The surface this nanobody covered on its target, a bacterial DUF2188 domain-containing protein, took in one face of a helix, the neighbouring strands and the loops beside them. It offered a mix of hydrophobic patches, charged side chains and exposed backbone.

Target sequence: MTIKNQHVTPHPSGGWQIKGAGNSRATLKTATQLEAVNRATQIAQNQKSELIIHRKNGQIREKNSYGNDKFPPRG

Starting nanobody: QVQLQESGGGLVQPGGSLRLSCAASGFTDDTYTMRWYRQAPGEEREFVAFITRLYGIANYADSVKGRFTISRDNGKNTLYLQMNSLKPEDTAVYFCVAKDIYDRSSWGQGTQVTVSS

The two are predicted to dock like this:
Amino acid sequence: MTIKNQHVTPHPSGGWQIKGAGNSRATLKTATQLEAVNRATQIAQNQKSELIIHRKNGQIREKNSYGNDKFPPRG
Amino acid sequence: QVQLQESGGGLVQPGGSLRLSCAASGFTDDTYTMRWYRQAPGEEREFVAFITRLYGIANYADSVKGRFTISRDNGKNTLYLQMNSLKPEDTAVYFCVAKDIYDRSSWGQGTQVTVSS
């Protein structure tokens, strides 16, 4: 299984969606961002990947790494 | 720019407790997340815990789960680490780290925790 970072983005029809990086289809659609974040966190933890949370305008709002980040980048 | 100051370290007996604090300033936006790392003498830095910014979801290294609790204040400029049931293996310098969405990290000076008889 390919490790894919998870994106929480607005859904075009309203609400929120969870997509793996590079996928055109949502893994799950939810009514609230919190719902999507909770589900995507479980996925990212299991896959040791990153969760990227977007604002309604598409800009990245938060990035959380659940992988082996033993040596974070120096400033 | 971003400045981080850890406090609350000290010498404690095995089984004891300590509470670490990290005061942050100079954030230029609302995208920073904060984490605890530690480094024992002669060893590599090790992830300890982080708490997510938007929803406050806590995540821990396996070696500290059930013993350590990460938290933050309402202003999200102070990060805490409650350390219970401390073991000699927890002896390390504990660092507070702030990371932005561009993977740029700012590190505090560290606070020493020593668990020893």
């Amino acid at each position: 299984m390919t490790i894919k970072n998870q994106h929480v983005t607005p859904h075009p029809s309203g609400g929120w969606q969870i997509k793996g990086a590079g996928n055109s289809r949502a893994t799950l659609k939810t009514a609230t961002q919190l719902e999507a974040v909770n589900r995507a966190t479980q996925i990212a933890q299991n896959q040791k990947s990153e969760l990227i949370i977007h604002r309604k305008n598409g800009q990245i709002r938060e990035k959380n790494s659940y992988g082996n980040d033993k040596f974070p980048p120096r400033g | 720019q971003v400045q981080l100051q850890e406090s609350g370290g000290g010498l404690v007996q095995p089984g004891g407790s300590l509470r670490l604090s990290c005061a942050a300033s100079g954030f230029t936006d609302d995208t920073y997340t904060m984490r605890w790392y530690r480094q024992a003498p002669g060893e590599e830095r090790e992830f300890v815990a982080f708490i997510t910014r938007l929803y406050g979801i806590a995540n821990y290294a396996d070696s500290v789960k059930g013993r350590f609790t990460i938290s933050r204040d309402n202003g999200k400029n102070t990060l805490y680490l409650q350390m219970n049931s401390l073991k000699p293996e927890d002896t390390a310098v504990y660092f507070c780290v702030a990371k932005d969405i561009y993977d740029r990290s700012s590190w505090g000076q560290g606070t020493q925790v020593t668990v020893s008889s």

The structures and outcomes here reflect how a prediction model saw the interface, and none was measured in a lab. Residues are numbered sequentially along each chain, without an antibody numbering scheme. A script chose the mutations, making each candidate from the best binder so far, called the template.

## Candidate 1: F50Y

In the binder's CDR2, F50 rested against target N64 and Y66. Owing to F50Y, the complex was predicted to weaken. Tyrosine kept those contacts and added hydrogen bonds to target N64 and the K63 backbone. Perhaps they did not repay the cost of taking a hydroxyl out of water.

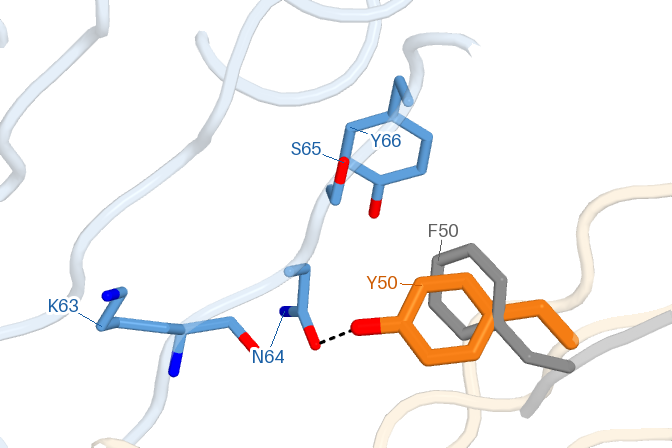
F50Y near target K63, N64 and Y66, with the old side chain gray, the new one orange and the target's residues blue. The close-ups each come from a single predicted structure, whose polar contacts are dashed; the text counts only contacts that most of the models share.

## Candidate 2: S105T

The binder's S105, in CDR3, only grazed the target's tail, P72 to G75. Against the template, the S105T variant tied on predicted affinity. Threonine settled against target P72 and hydrogen-bonded to the P73 backbone, but binder R35 and K99 lost their salt bridges to target D69. Gains and losses may have cancelled, and the template stayed.

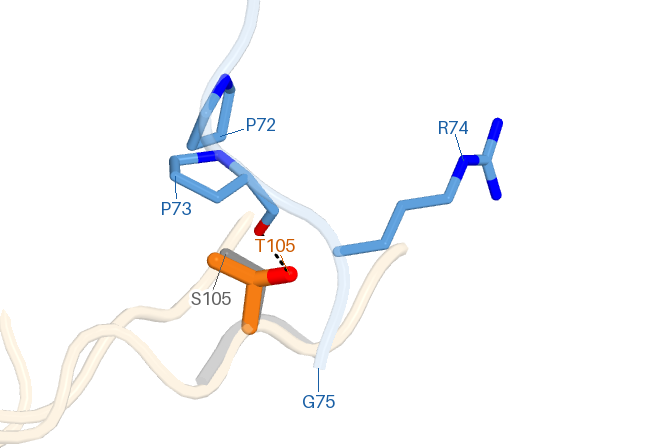
S105T beside target P72, P73, R74 and G75.

## Candidate 3: Y55Q

Binder Y55, in CDR2, lay across Q33, L34 and V37 of the target helix and hydrogen-bonded to Q33. Of the template and the Y55Q variant, the better predicted binder was the template. Glutamine still reached target L34 and V37 but lost Q33, and binder R53 came close to the similarly positive target R61. A broad ring probably covers this partly hydrophobic patch better than a slim amide.

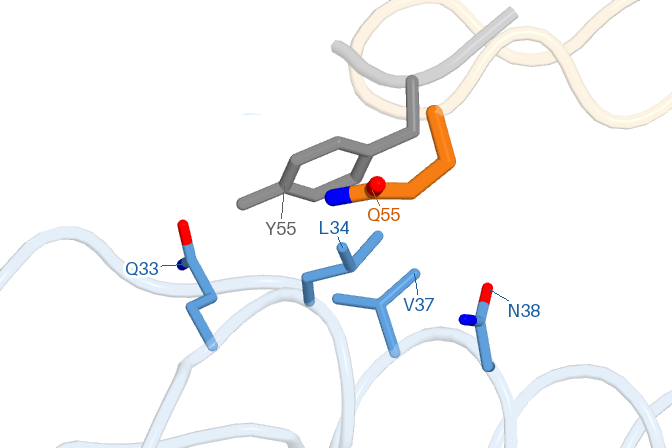
Y55Q with target Q33, L34, V37 and N38.

## Candidate 4: T52Q

T52, in the binder's CDR2, sat against target N64. The T52Q variant's predicted grip on the target was tighter than before, and it became the template. Glutamine hydrogen-bonded to N64, plausibly because its longer side chain could bring one amide to meet another. Elsewhere, binder R45 gained contact with target F71, while binder R35 lost its salt bridge to target D69.

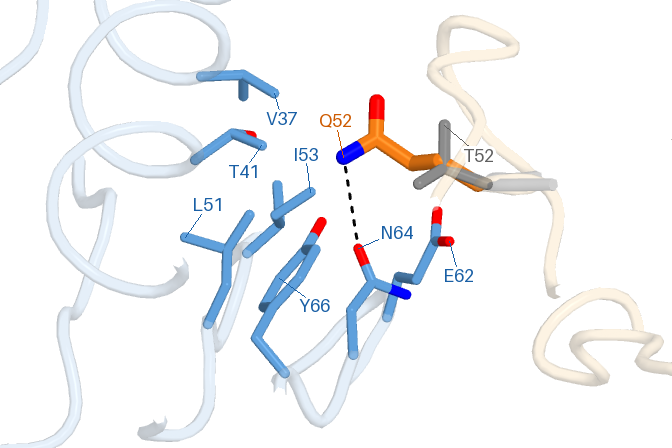
T52Q among target residues including E62, N64 and Y66.

## Candidate 5: K99R

In this template, the binder's CDR3 residue K99 leaned on target P73. With the template as the baseline, K99R left predicted affinity where it was. Arginine formed a salt bridge with target D69, while binder R45 let go of target F71. An exposed ion pair may be worth little when water competes for both charges. The mutation was not kept.

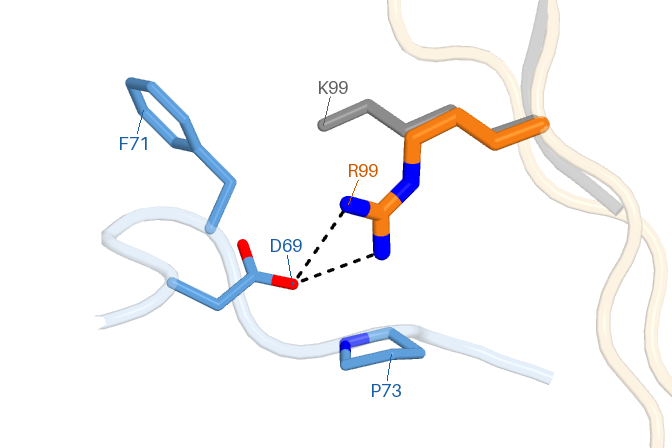
K99R near target D69, F71 and P73.

## Candidate 6: T33H, F50T and D103K

Binder T33 in CDR1 touched target E62, F50 met target N64 and Y66, and D103 in CDR3 formed a salt bridge with target K63. With T33H, F50T and D103K together, the modelled complex weakened sharply.

Histidine hydrogen-bonded to the target K63 backbone and lysine paired with target E50, but threonine hardly reached Y66. Binder Q52 also lost its bond to target N64. The new polar contacts apparently could not cover the losses, though no single mutation can be blamed.

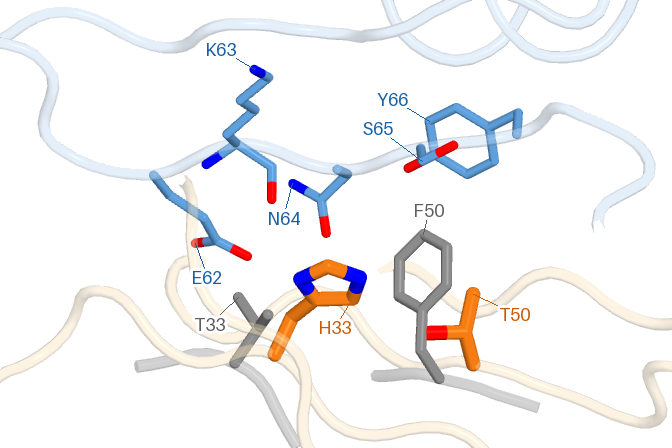
T33H and F50T along target E62 to Y66.

## Candidate 7: Y55K, K99S and I101N

Binder Y55 covered the target helix, and K99 touched target P73. I101, in CDR3, nestled against target I60, E62 and K63, with a backbone hydrogen bond to K63. Against the template, the variant carrying Y55K, K99S and I101N lost heavily on predicted affinity.

Lysine lay along target L34, V37 and N38 without the Q33 bond, and serine merely brushed P72. Asparagine touched target I60 and bonded to its backbone but gave up E62 and K63. Making two largely hydrophobic contact residues polar at once was the likely cost.

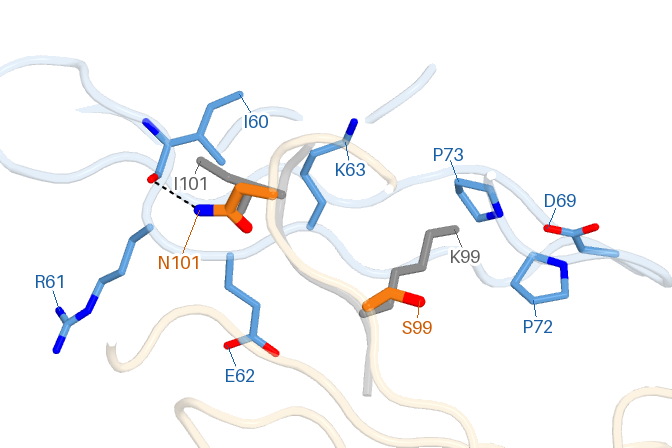
I101N and K99S with target I60 to K63, D69, P72 and P73.

## Candidate 8: F50S, R53N and K99E

Binder F50 lay against target N64 and Y66, and K99 against P73. R53, in CDR2, made a backbone hydrogen bond to target E62 but sat near the positive R61. Between the template and the variant with F50S, R53N and K99E, neither was predicted to bind better, so the template stayed.

Serine scarcely met target Y66, glutamate found no lasting partner, and binder Q52 lost its bond to target N64. Asparagine, however, kept the E62 backbone bond and hydrogen-bonded to R61. Replacing repulsion with attraction may have offset the losses, but R53N was never tried alone.

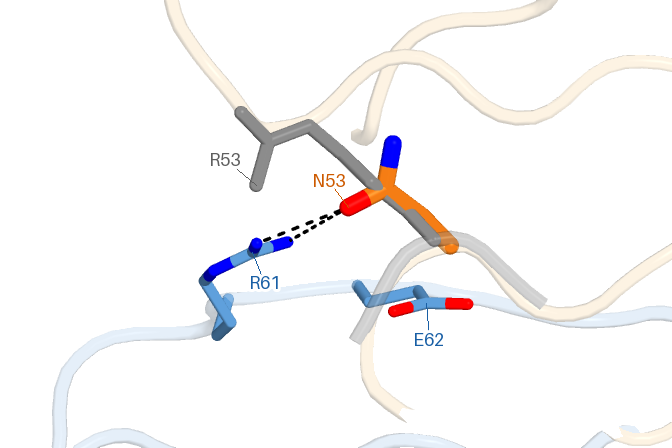
R53N beside target R61 and E62.

## Candidate 9: F50Y, L54Y and I57P

In the binder's CDR2, F50 contacted target N64 and Y66, and I57 contacted N38. L54 fitted against target I53, R61 and E62, its backbone hydrogen-bonded to E62. With F50Y, L54Y and I57P, the predicted grip was far looser than before.

The variant could not be placed reliably on the target, leaving no contacts to interpret. F50Y had already been unfavorable alone, and extra bulk at 54 or a rigid proline at 57 could have disturbed the loop further.

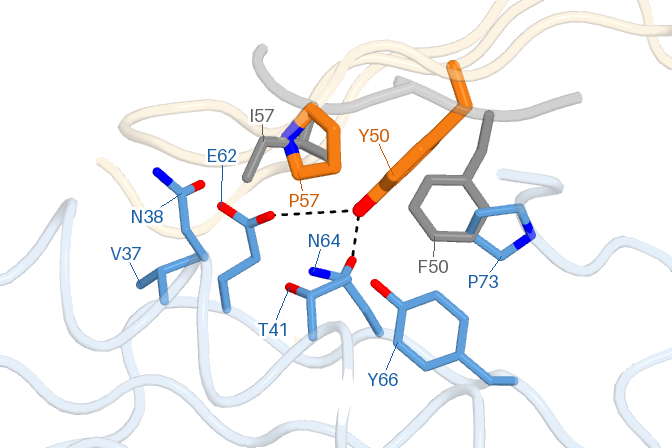
F50Y and I57P with target residues including N38, N64 and Y66.

## Candidate 10: N59F

Binder N59, in CDR2, hydrogen-bonded to target Q45 and touched Y66. Relative to the template, N59F kept predicted affinity at baseline. Phenylalanine lay against both target residues, apparently trading a hydrogen bond for nonpolar contact of similar value. The template kept its asparagine.

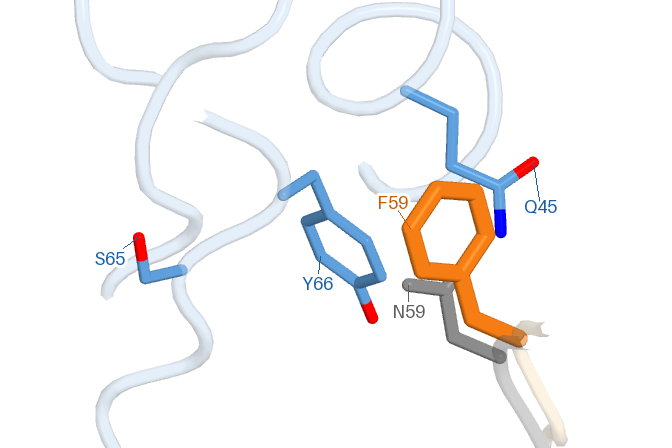
N59F near target Q45, S65 and Y66.

## Candidate 11: F50R, Y55G and N59G

Binder F50 and N59 shared target Y66, with N59 also bonding to Q45, while Y55 covered the helix. Owing to F50R, Y55G and N59G, the complex was predicted to weaken greatly.

Arginine stayed against target Y66 and bonded to the S65 backbone, and binder Q52 moved its hydrogen bond from target N64 to Y66. The glycines offered almost nothing beyond a faint touch on target L34. Stripping away side chains probably left the helix uncovered and may have made CDR2 floppier.

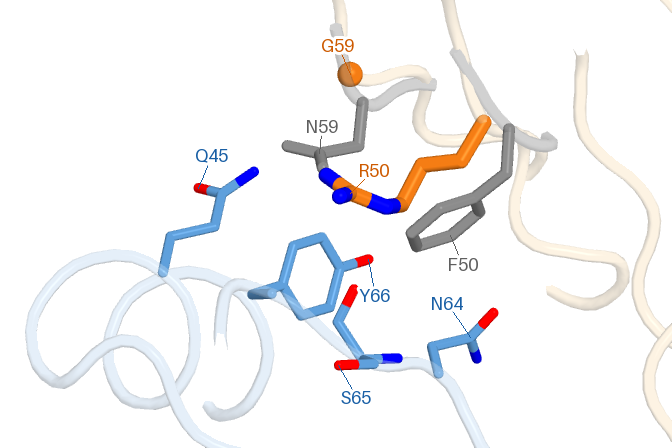
F50R and N59G with target Q45, N64, S65 and Y66.

## Candidate 12: R35I, A58P and K99R

Binder R35 in CDR1 only skimmed target K63 and D69, A58 in CDR2 skimmed Q45, and K99 touched P73. Against the template, the variant with R35I, A58P and K99R won on predicted affinity and became the new template.

The contacts do not explain the gain. Isoleucine and arginine had no consistent target partner, proline remained marginal at Q45, and binder T33 and R45 lost contact with target E62 and F71. K99R alone had tied. Proline might have stiffened CDR2, or removing R35 might have eased repulsion from target K63, but neither mutation was isolated.

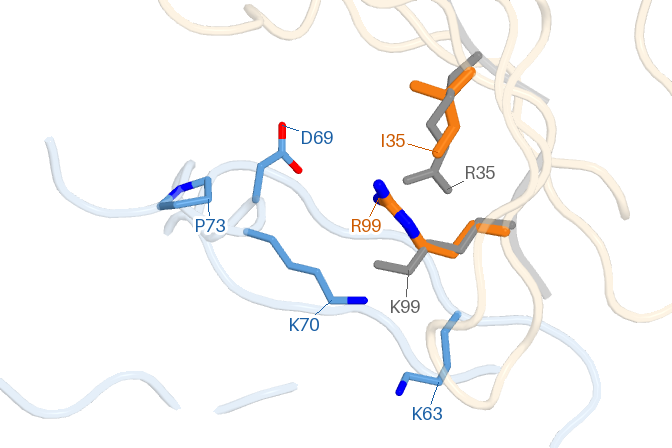
K99R and R35I near target K63, D69, K70 and P73.

## Candidate 13: T31Y

The binder's T31, in CDR1, sat at the fringe of target R55 and R61. Of the template and the T31Y variant, the template was expected to bind better. Tyrosine pressed against R61, but neighbouring binder D30 lost its close fit and backbone hydrogen bond to that arginine. The ring seems to have displaced a more useful interaction.

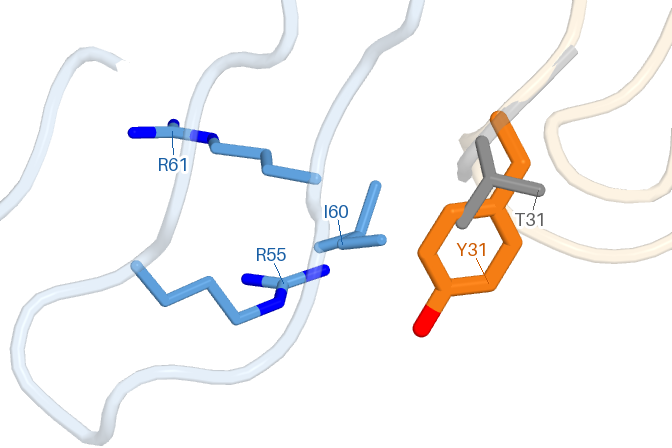
T31Y beside target R55, I60 and R61.

## Candidate 14: Q52T, I57L and P58A

Binder Q52 hydrogen-bonded to target N64, while I57 and P58 lightly touched the helix. With Q52T, I57L and P58A, the modelled grip was much looser than before.

Threonine made only glancing contacts, leucine stayed peripheral, and alanine had no stable partner. Binder D30 also lost its hold on target R61. The reversal at 52 fitted the earlier benefit of glutamine, although the other mutations may have contributed.

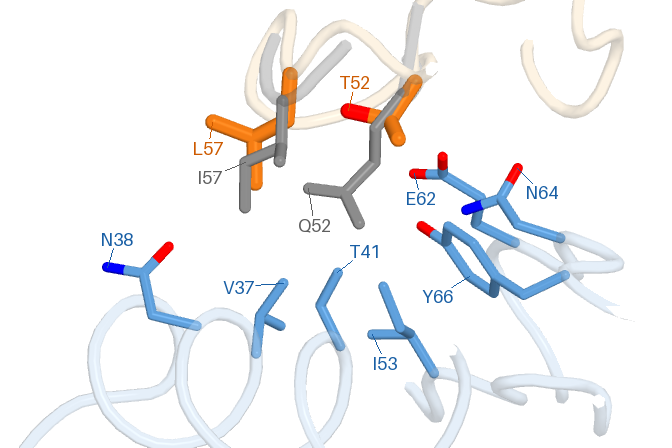
Q52T and I57L with target residues including V37, N38, T41 and N64.

## Candidate 15: D30F, F50I and D103L

Binder D30, in CDR1, formed salt bridges with target R55 and R61, D103 paired with target K63, and F50 met N64 and Y66. Taking the template as the baseline, D30F, F50I and D103L lowered predicted affinity steeply.

No trustworthy arrangement of the complex emerged. Hydrophobic side chains cannot replace aspartates as partners for positive charges, which is a plausible cause, though the ring at 50 was lost too.

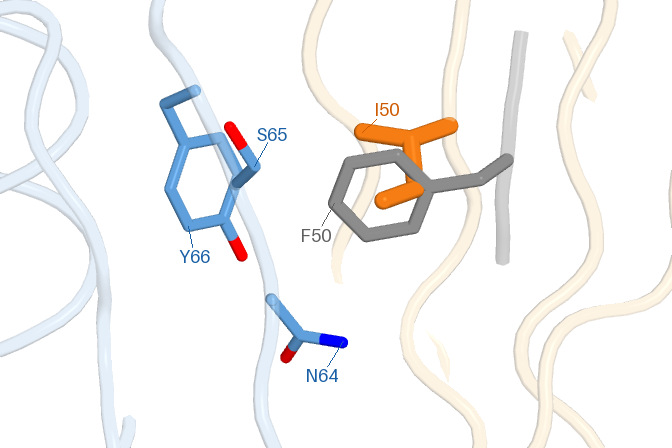
F50I near target N64, S65 and Y66.

## Candidate 16: F50I

Here F50, the binder's contact with target N64 and Y66, was changed alone. Owing to F50I, the predicted complex weakened. Isoleucine still touched both residues, but binder Q52 switched its hydrogen bond from target N64 to T41, and binder D30 loosened against target R61. A flat ring may support the surrounding contacts better than a branched side chain.

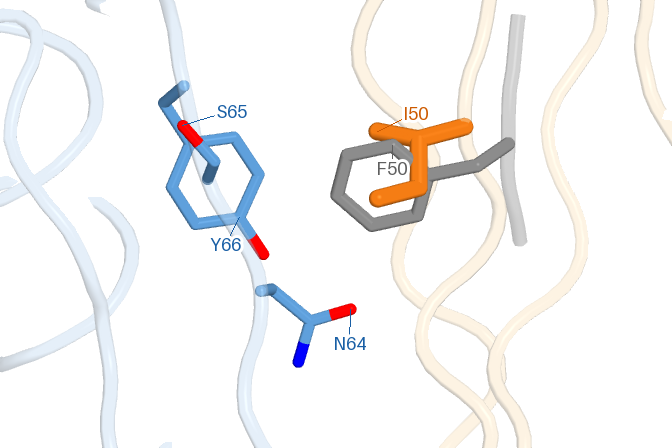
F50I with target N64, S65 and Y66.

## What the target wants

The best design was candidate 12, carrying T52Q, R35I, A58P and K99R. It was predicted to bind far better than the starting nanobody, with moderate confidence in its interface.

Final nanobody: QVQLQESGGGLVQPGGSLRLSCAASGFTDDTYTMIWYRQAPGEEREFVAFIQRLYGIPNYADSVKGRFTISRDNGKNTLYLQMNSLKPEDTAVYFCVARDIYDRSSWGQGTQVTVSS

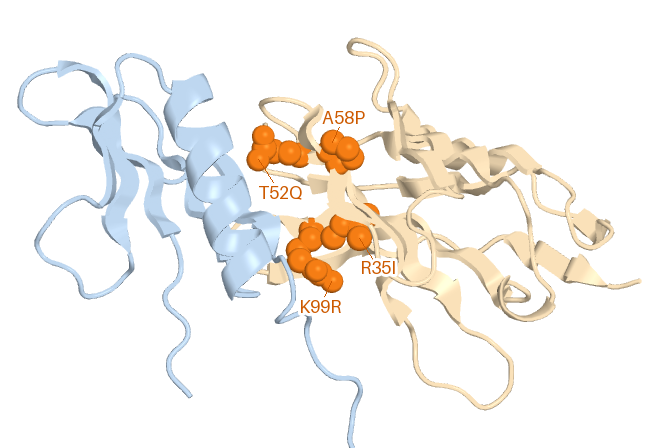
The final complex, with the target pale blue, the binder pale orange and side chains that differ from the start as orange spheres.

The predictions favor an interface centred on the binder's CDR2: phenylalanine at 50 against target N64 and Y66, glutamine at 52 bonding to N64, and tyrosine at 55 over the helix. Position 59 accepted an amide or an aromatic ring, and position 99 tolerated different side chains.

They also favor keeping hydrophobic binder L54 and I101 along target I60 to K63, with acidic binder D30 facing R55 and R61 and D103 facing K63. These residues were only changed alongside others, so their individual worth is less certain.

The predictions argue against shrinking Y55, crowding D30 with a bulky neighbour, or replacing F50, whose loss was tolerated only in a combination that also removed binder R53's positive charge. Added hydrogen bonds and salt bridges did not reliably improve predicted binding, particularly when existing contacts were given up for them.